# Modelling a nanobody against a Bacteroidota N-acetyltransferase

The target is an N-acetyltransferase from Bacteroidota: MDNERIIVQLELSEQRGMFFIEKEGEKIAFMTFRYSDNFHIIVDHTRVNDTYRNKGYAKLLLEHMVNYAKKNQFIIIPVCSFVSYELSHNPDYKNLAKE

The starting nanobody, numbered sequentially and not by an antibody scheme: QVQLVESGGGLVQAGGSLRLSCAASGRTYGLGDMGWFRQAQGKEREFVATINKVVDNTYYTNSVKGRFTISRDDATNTVYLQMNSLKPEDTAIYYCAASKISRIGDPMKPSLVNYWGQGTQVTVSS

In silico complex, binder last:
Amino acid sequence: MDNERIIVQLELSEQRGMFFIEKEGEKIAFMTFRYSDNFHIIVDHTRVNDTYRNKGYAKLLLEHMVNYAKKNQFIIIPVCSFVSYELSHNPDYKNLAKE
Amino acid sequence: QVQLVESGGGLVQAGGSLRLSCAASGRTYGLGDMGWFRQAQGKEREFVATINKVVDNTYYTNSVKGRFTISRDDATNTVYLQMNSLKPEDTAIYYCAASKISRIGDPMKPSLVNYWGQGTQVTVSS
């Protein structure tokens, strides 16, 4: 019971979505996107609460975002600096981003 | 609001099959998880199966794994539960459930369910 399993949750609306991690009722990390058209999503914010930094949560959220984009055949338009950097510098993500 | 209407329940002999349907109507574009719970007489409502709308993941309670299959048709906003190899212990009222939040890789929690159907009776005779 000393280590909780990390569960990523997704909340969608017609025009946008948020991947997030919640602990004790608080969203401790999140990554948001909105639909640009049938083929693109704009990933515009990434936040990790200071207490939870350096635990890999931003990268975990990006992994789920990438899987979502692949499954739904979206190209990612990275507006936030974290996502822009990771998509530019990780060869595993090379074909998923548009500048 | 979202309304959920179940159908397909009935009486079946042990070893038989039934297919339940749950049609969702209303403002359905914000639904993340849909699934099934069941309640036997005198017992608490229990989770049966979930399908995640976004990533097409499914999750089953252990007692139905391998016998039940959850699926969906996005064009009609309908979720199905194919129930094979039915046992008397599967007898219950089956409730469709929907949540605005998807729990990726995990079962739907009752506390996160936003909408419940009215239920459909499944009775499995010996």

Every structure and outcome here is a computed view of the interface, not a laboratory measurement.

## Step 1

Does the binder gain or lose predicted affinity with V to I at position 54, V to W at position 55 and D to W at position 106?

It loses predicted affinity, so the starting design remains the baseline. In its CDR2 loop, V54 rests against the target's L10, L12 and Y68, and V55 grazes target K71. In CDR3, D106 forms a salt bridge with target R5 and touches target I7. The variant cannot be placed reliably, and no single swap can be blamed.

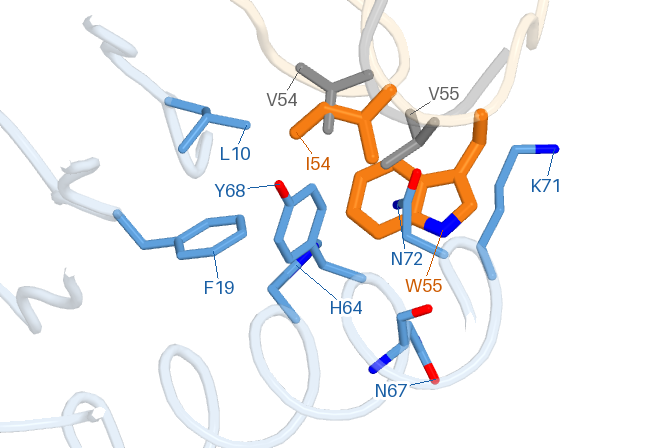
Swaps V to I at position 54 and V to W at position 55, overlaid on the baseline pose, with old side chains gray, new ones orange and target residues, including L10, Y68 and K71, blue. The close-ups each come from a single predicted structure, whose polar contacts are dashed; only those that persist from model to model count as bonds in the text.

## Step 2

Claim: Y to I at position 29, I to V at position 101 and S to R at position 102 make a better predicted binder. Agree or disagree?

Disagree; predicted binding is far worse, and the baseline stays. Binder Y29, in CDR1, originally touches target E14, while I101 lies against the target's Q9, E11 and F20. Binder S102 pairs backbone to backbone with target L10. The swaps remove a ring, shorten a hydrophobic side chain and add a positive charge, but without a dependable pose their effects stay unresolved.

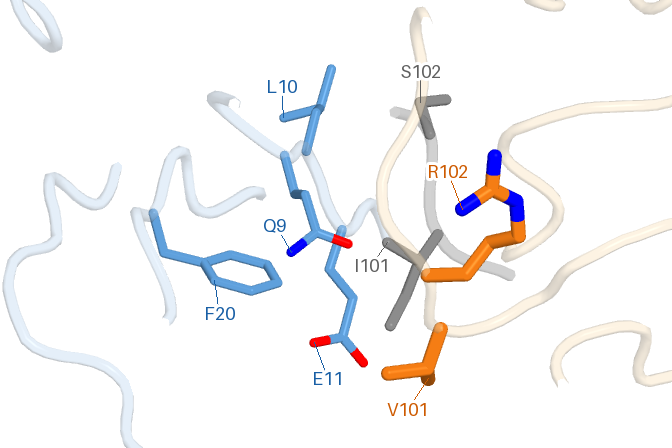
Swaps I to V at position 101 and S to R at position 102, overlaid on the baseline pose near target Q9, L10, E11 and F20.

## Step 3

Could you check whether I to V at position 101 alone gives the target a stronger predicted partner?

No, a weaker one is predicted, so I101 stays. Valine keeps isoleucine's branching but is one carbon smaller, and the variant finds no convincing pose. The extra reach probably helps this CDR3 residue meet the target's Q9, E11 and F20.

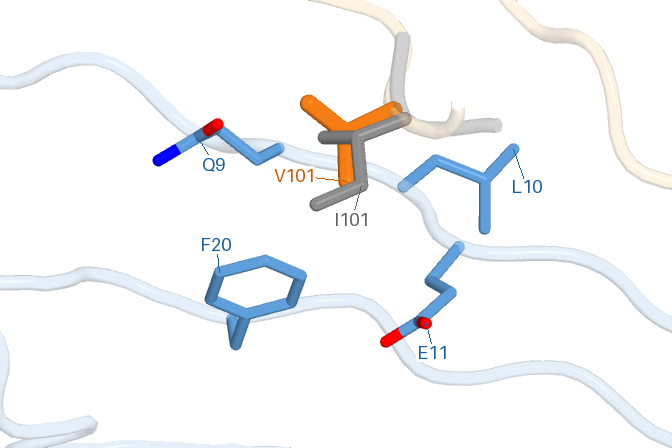
The I to V swap at position 101, near target Q9, E11 and F20.

## Step 4

Does D to S at position 106 hurt predicted binding?

Yes, it hurts badly, and the baseline keeps D106. Serine is neutral and cannot replace aspartate's salt bridge with target R5, and it offers less surface to target I7. No reliable pose emerges, which suggests that the charge pair helps anchor CDR3 in the starting design.

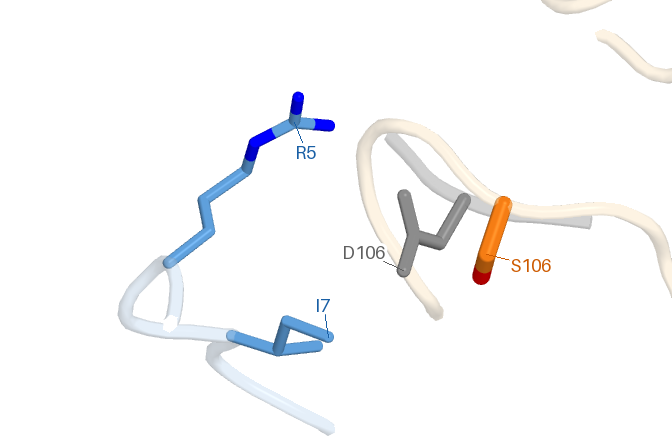
The D to S swap at position 106, near target R5 and I7.

## Step 5

True or false: compared with the baseline, I to P at position 104 changes predicted binding very little?

False; predicted binding improves, and P104 joins the baseline. In CDR3, I104 shares a backbone hydrogen bond with target V8 and nestles against the target's V8, F19 and H64. Proline, which has no backbone NH, touches target I7 instead.

The whole pose shifts. Binder Y29 leaves target E14, settles against the target's Y35 and N72, and gains a backbone hydrogen bond to target Y68. Binder V54 loses target L10, and binder I101 loses target Q9. The benefit may come from this reseating more than from proline's own contact.

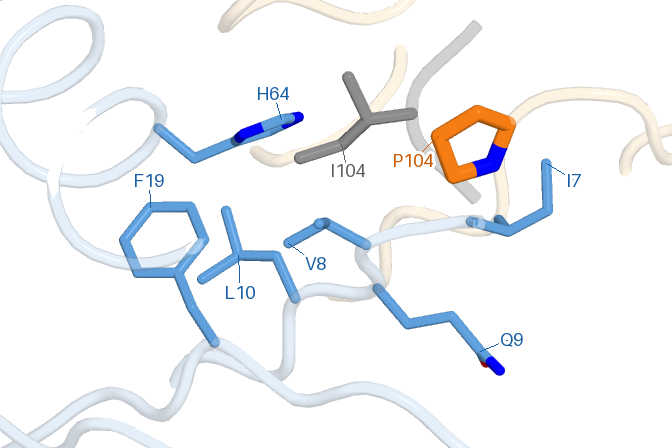
The I to P swap at position 104, near target I7, V8, F19 and H64.

## Step 6

Are G to L at position 30, K to W at position 53 and S to L at position 102 together predicted to improve on the baseline?

Yes, an improvement, and all three carry forward. In CDR1, G30 only skims the target's L12 and Y35, whereas L30 leans on target E14. In CDR2, K53's hydrogen bonds with the target's K71 and N72 give way to W53 lying against that lysine. Binder L102 keeps serine's backbone pairing and packing with target L10.

Binder V54 loses target F19, and binder D56 loses its salt bridge with target K71. Added nonpolar surface may outweigh these losses, but the credit belongs to the set.

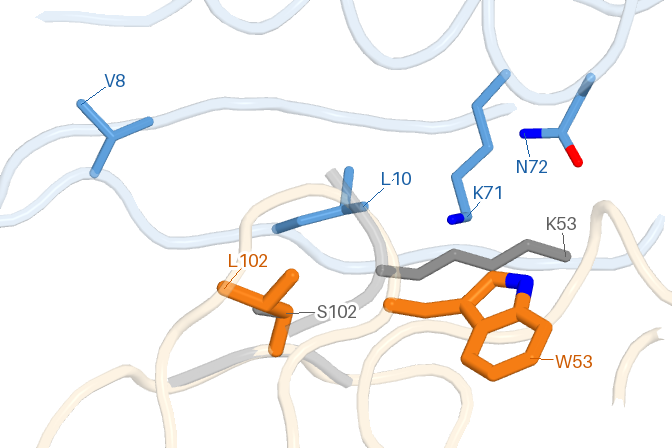
Swaps S to L at position 102 and K to W at position 53, near target L10, K71 and N72.

## Step 7

Is predicted affinity gained or lost with Y to A at position 29, V to T at position 55 and R to S at position 103?

Much predicted affinity is lost, and the baseline stands. Alanine removes the ring that meets the target's Y35, N72 and F74. Serine replaces an arginine that touches and hydrogen-bonds to target Q9, while V55 hardly reaches target H64. Losing the ring is a plausible cause, but it is not isolated, and the variant has no trustworthy pose.

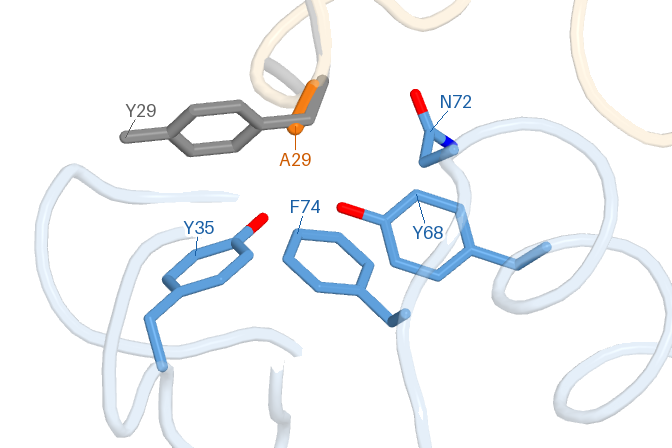
The Y to A swap at position 29, near target Y35, Y68, N72 and F74.

## Step 8

Claim: P to M at position 104 makes a better predicted binder. Agree or disagree?

Disagree; it is expected to bind far worse, so P104 stays. Proline sits against target I7, while the methionine variant cannot be docked with confidence. Both are nonpolar, which suggests that proline's compact shape or its restraint on the CDR3 backbone is what matters.

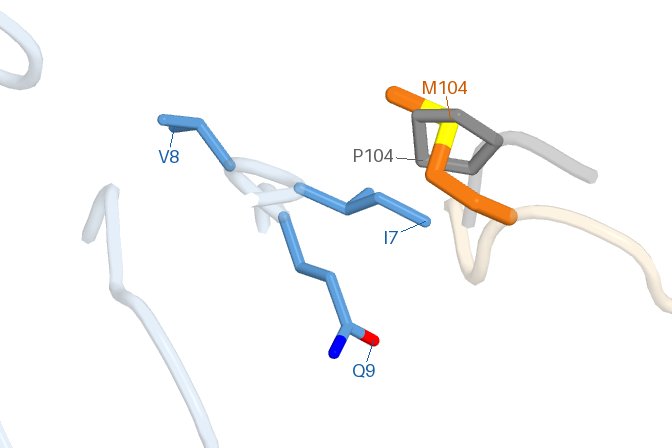
The P to M swap at position 104, near target I7, V8 and Q9.

## Step 9

Does V to Y at position 54 give the target a stronger predicted partner?

Yes, a stronger one is predicted, and Y54 enters the baseline. Valine touches N67 and Y68 on a target helix. Tyrosine keeps target Y68, reaches the target's L10 and K71, and makes a backbone hydrogen bond to target N67 and a hydrogen bond to target N72. A large ring with a polar tip seems well suited to this partly hydrophobic, partly polar surface between strand and helix.

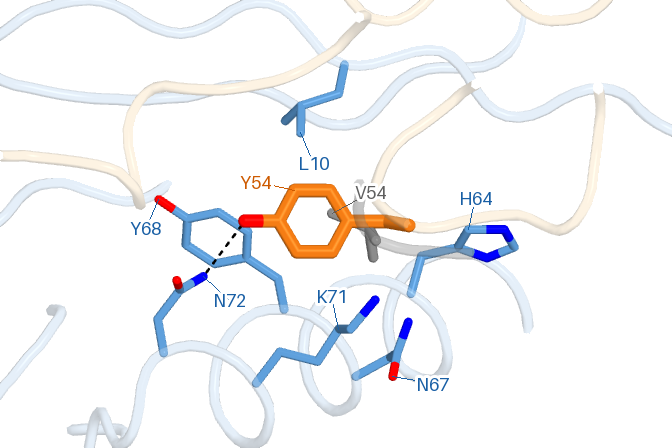
The V to Y swap at position 54, near target L10, N67, Y68, K71 and N72.

## Step 10

Do R to M at position 27, L to Y at position 30 and G to I at position 32 hurt predicted binding?

Yes, severely, and none is kept. In the baseline's CDR1, R27 forms a salt bridge with target E14 and hydrogen-bonds to its backbone, L30 rests on that same glutamate, and G32 brushes target L12. The swaps remove a charge and add bulk, possibly crowding the loop, but no credible pose is available to check this.

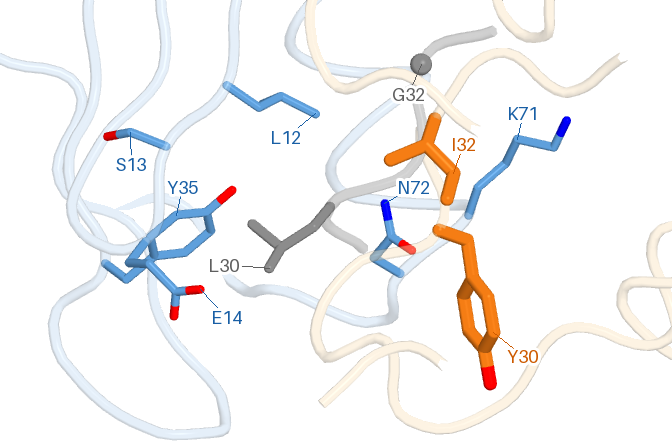
Swaps L to Y at position 30 and G to I at position 32, overlaid on the baseline pose near target L12, E14 and Y35.

## Step 11

True or false: P to Y at position 104 changes predicted binding very little?

False; predicted binding deteriorates sharply, and proline remains. Tyrosine keeps the contact with target I7 and adds a hydrogen bond to target R5, while binder R103 gains a salt bridge with target E22. These contacts do not explain the loss. As with methionine, the cost may lie in giving up proline's hold on the loop.

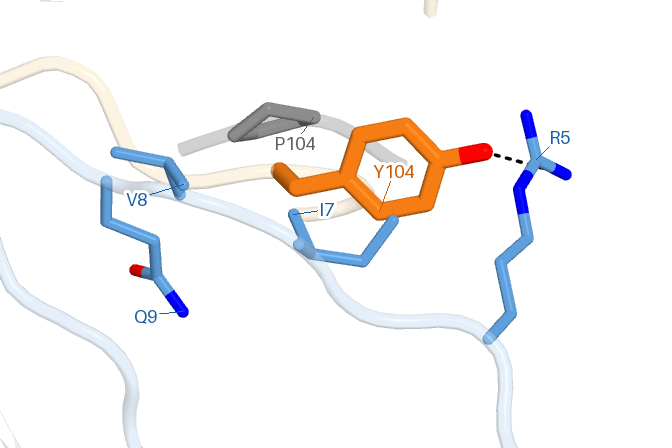
The P to Y swap at position 104, near target R5 and I7.

## Step 12

Is an improvement predicted for L to Y at position 30, R to L at position 103 and P to I at position 104?

No, a large setback, so the baseline is unchanged. Binder L30, R103 and P104 meet the target's E14, Q9 and I7, respectively, and the variant's placement is uncertain. A leucine side chain cannot hydrogen-bond to Q9 as arginine does, and isoleucine reverses step 5. Any of the swaps could contribute.

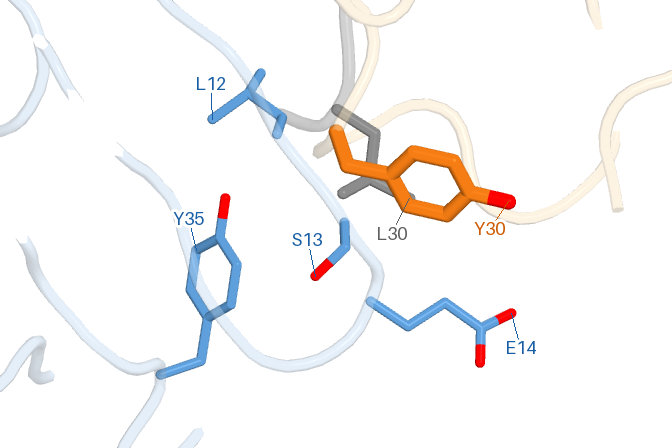
The L to Y swap at position 30, near target L12, E14 and Y35.

## Step 13

Does predicted affinity rise or fall with Y to W at position 29, I to E at position 101 and P to V at position 104?

It falls, and the swaps are dropped. Binder W29 preserves tyrosine's contacts with the target's Y35, Y68, N72 and F74. Binder V104 keeps target I7 and adds a backbone hydrogen bond to target Q9, and binder R103 gains a salt bridge with target E22. However, where I101 only grazes the target's L10 and E11, E101 presses a negative charge against that glutamate. Repulsion and the missing proline are both plausible costs.

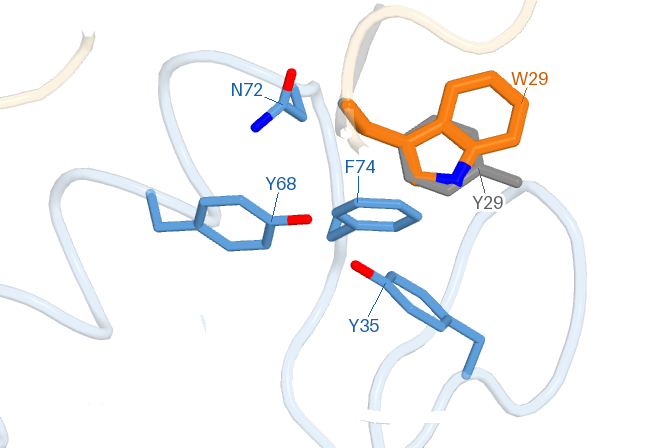
The Y to W swap at position 29, near target Y35, Y68, N72 and F74.

## Step 14

Claim: G to L at position 32 improves predicted binding. Agree or disagree?

Disagree; modelled binding is far worse, and G32 stays. Glycine scarcely meets target L12, whereas leucine presses on the target's L10 and L12. Binder L30 moves from target E14 to L12, and binder I101 gains target E11, but binder Y54 loses its hold on the target's K71 and N72. Bulk here appears to displace more useful contacts nearby.

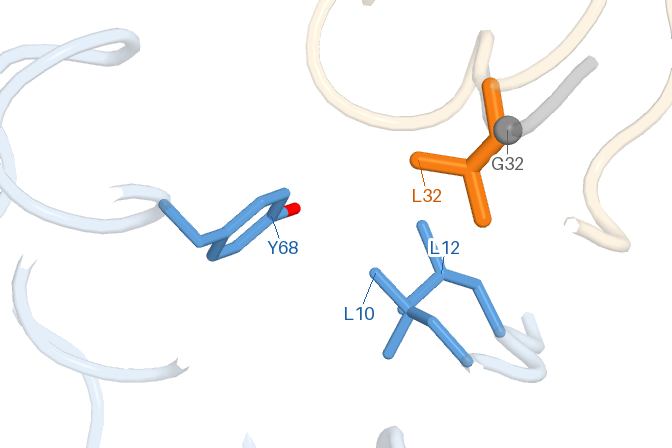
The G to L swap at position 32, near target L10, L12 and Y68.

## Step 15

Could you check whether R to Y at position 27 gives the target a stronger predicted partner?

No, a roughly equivalent one, so the baseline keeps R27. Arginine's salt bridge and hydrogen bond with target E14 disappear, and tyrosine finds no lasting contact, while binder R103 gains packing against target Q9. The charge pair may be worth little, as is common for salt bridges exposed to water.

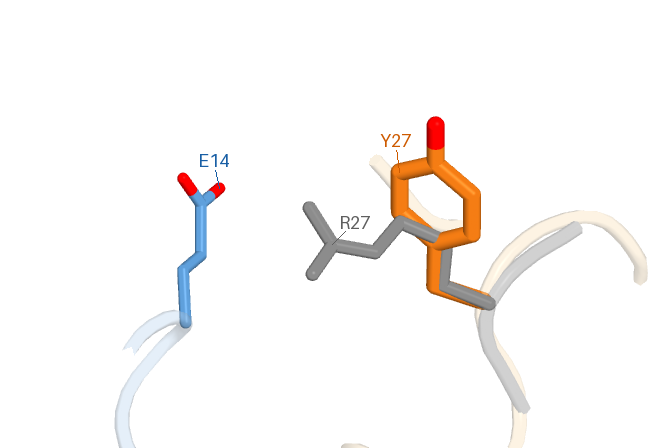
The R to Y swap at position 27, near target E14.

## Step 16

Does V to R at position 55 hurt predicted binding?

Yes, it hurts, and V55 is retained. Arginine lies against target H64, which valine only skims. Its neighbour Y54 gains packing with the target's F19 and N67 and a hydrogen bond to H64, but loses its hydrogen bond to target N72. The long, charged side chain may push Y54 into a less favorable arrangement.

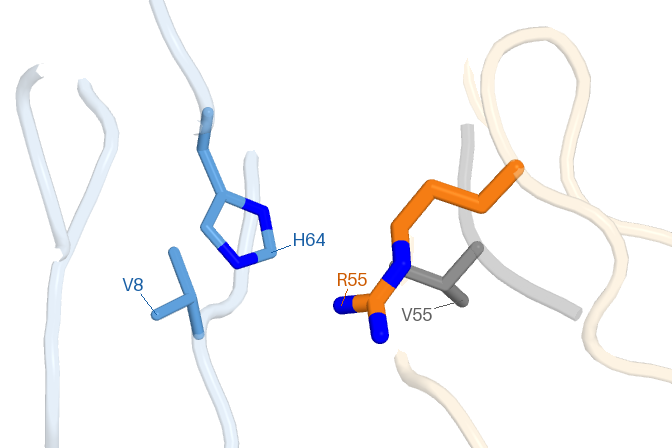
The V to R swap at position 55, near target V8 and H64.

## Step 17

True or false: L to P at position 31 makes little difference to predicted binding?

False; predicted binding deteriorates greatly, so L31 stays. Leucine makes only glancing contact with target L12, yet the variant has no well-defined pose. Lost packing is an unlikely explanation. Proline more probably distorts the CDR1 backbone that presents Y29 and L30.

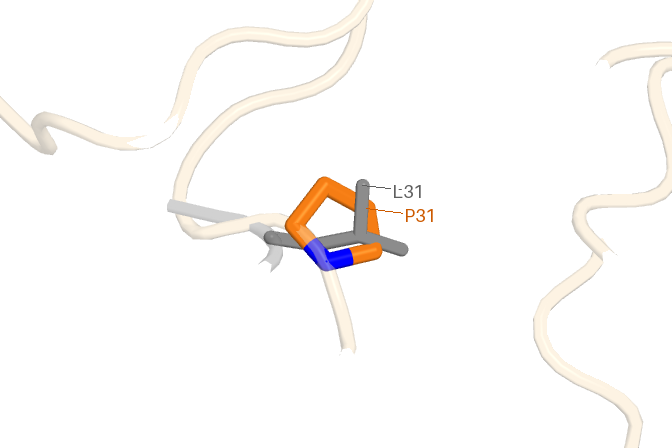
The L to P swap at position 31, overlaid on the baseline pose, with no target residue near enough to draw.

## Step 18

Are Y to L at position 29, Y to E at position 54 and L to V at position 102 predicted to improve on the baseline?

No, they fare far worse and are discarded. Binder L29 still touches the target's Y35 and F74 but loses N72 and the backbone hydrogen bond to Y68. Binder E54 trades all of tyrosine's contacts for packing and a hydrogen bond with target H64, while V102 preserves the pairing with target L10.

Binder W53 gains target Y68, and binder R72 no longer sits near the like charge of target K71, yet this does not compensate. The lost tyrosines are the likeliest cause, though their effects cannot be separated.

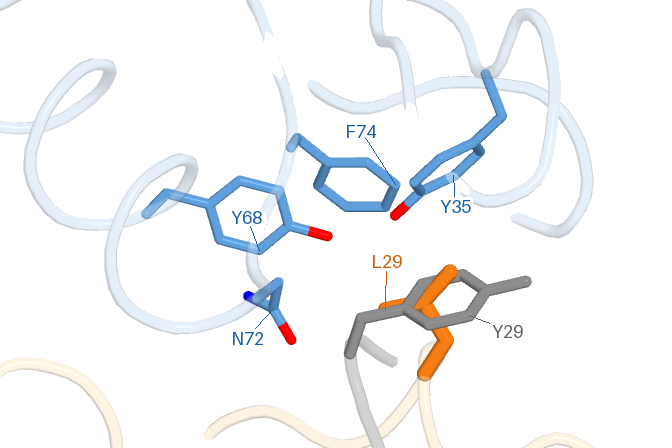
The Y to L swap at position 29, near target Y35, Y68, N72 and F74.

## Step 19

Does the binder gain or lose predicted affinity with L to K at position 30?

It loses predicted affinity, and L30 remains. Leucine simply rests on target E14. Lysine keeps that contact, adds a salt bridge there, hydrogen-bonds to the target backbone at S13 and E14, and touches target Y35. Binder R103 also gains packing with target Q9. The contacts do not account for the result; perhaps stripping water from lysine costs more than the new bonds repay.

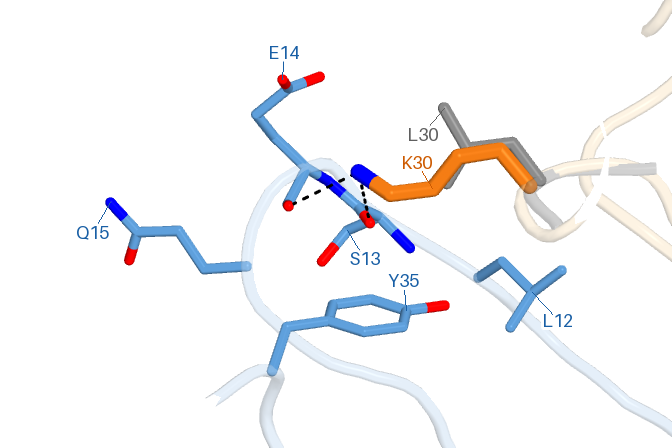
The L to K swap at position 30, near target S13, E14 and Y35.

## What the predictions favor

The best design is the baseline set in step 9: QVQLVESGGGLVQAGGSLRLSCAASGRTYLLGDMGWFRQAQGKEREFVATINWYVDNTYYTNSVKGRFTISRDDATNTVYLQMNSLKPEDTAIYYCAASKILRPGDPMKPSLVNYWGQGTQVTVSS

It carries L30, W53, Y54, L102 and P104, has a confidently modelled interface, and is predicted to bind far better than the start.

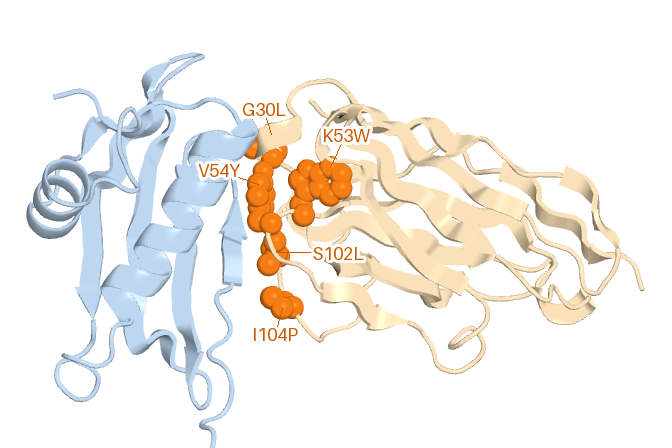
The final complex, with the target pale blue, the binder pale orange and side chains that differ from the start as orange spheres.

The predictions favor aromatic side chains around the target's Y68, K71 and N72. Binder Y54 links this helix to target L10, while binder Y29 also meets the target's Y35 and F74. Binder W53 makes a backbone hydrogen bond to target K71, which also forms a salt bridge with framework D74. The evidence for Y54 comes from a single swap, whereas W53, L30 and L102 are introduced together.

Along the target strand, the favored CDR3 pairs the backbones of K100 and L102 with target L12 and L10, hydrogen-bonds R103 to target Q9, and sets a rigid P104 against target I7. In the starting design, I101 and an acidic D106 are also preferred. Beside target E14, leucine beats lysine at position 30, while R27 appears replaceable.

The predictions argue against bulk at position 32, proline at 31, arginine at 55, replacing P104 and, less certainly, an acid at 101. Extra contacts alone are a poor guide, since several variants add hydrogen bonds or salt bridges and are still predicted to bind worse.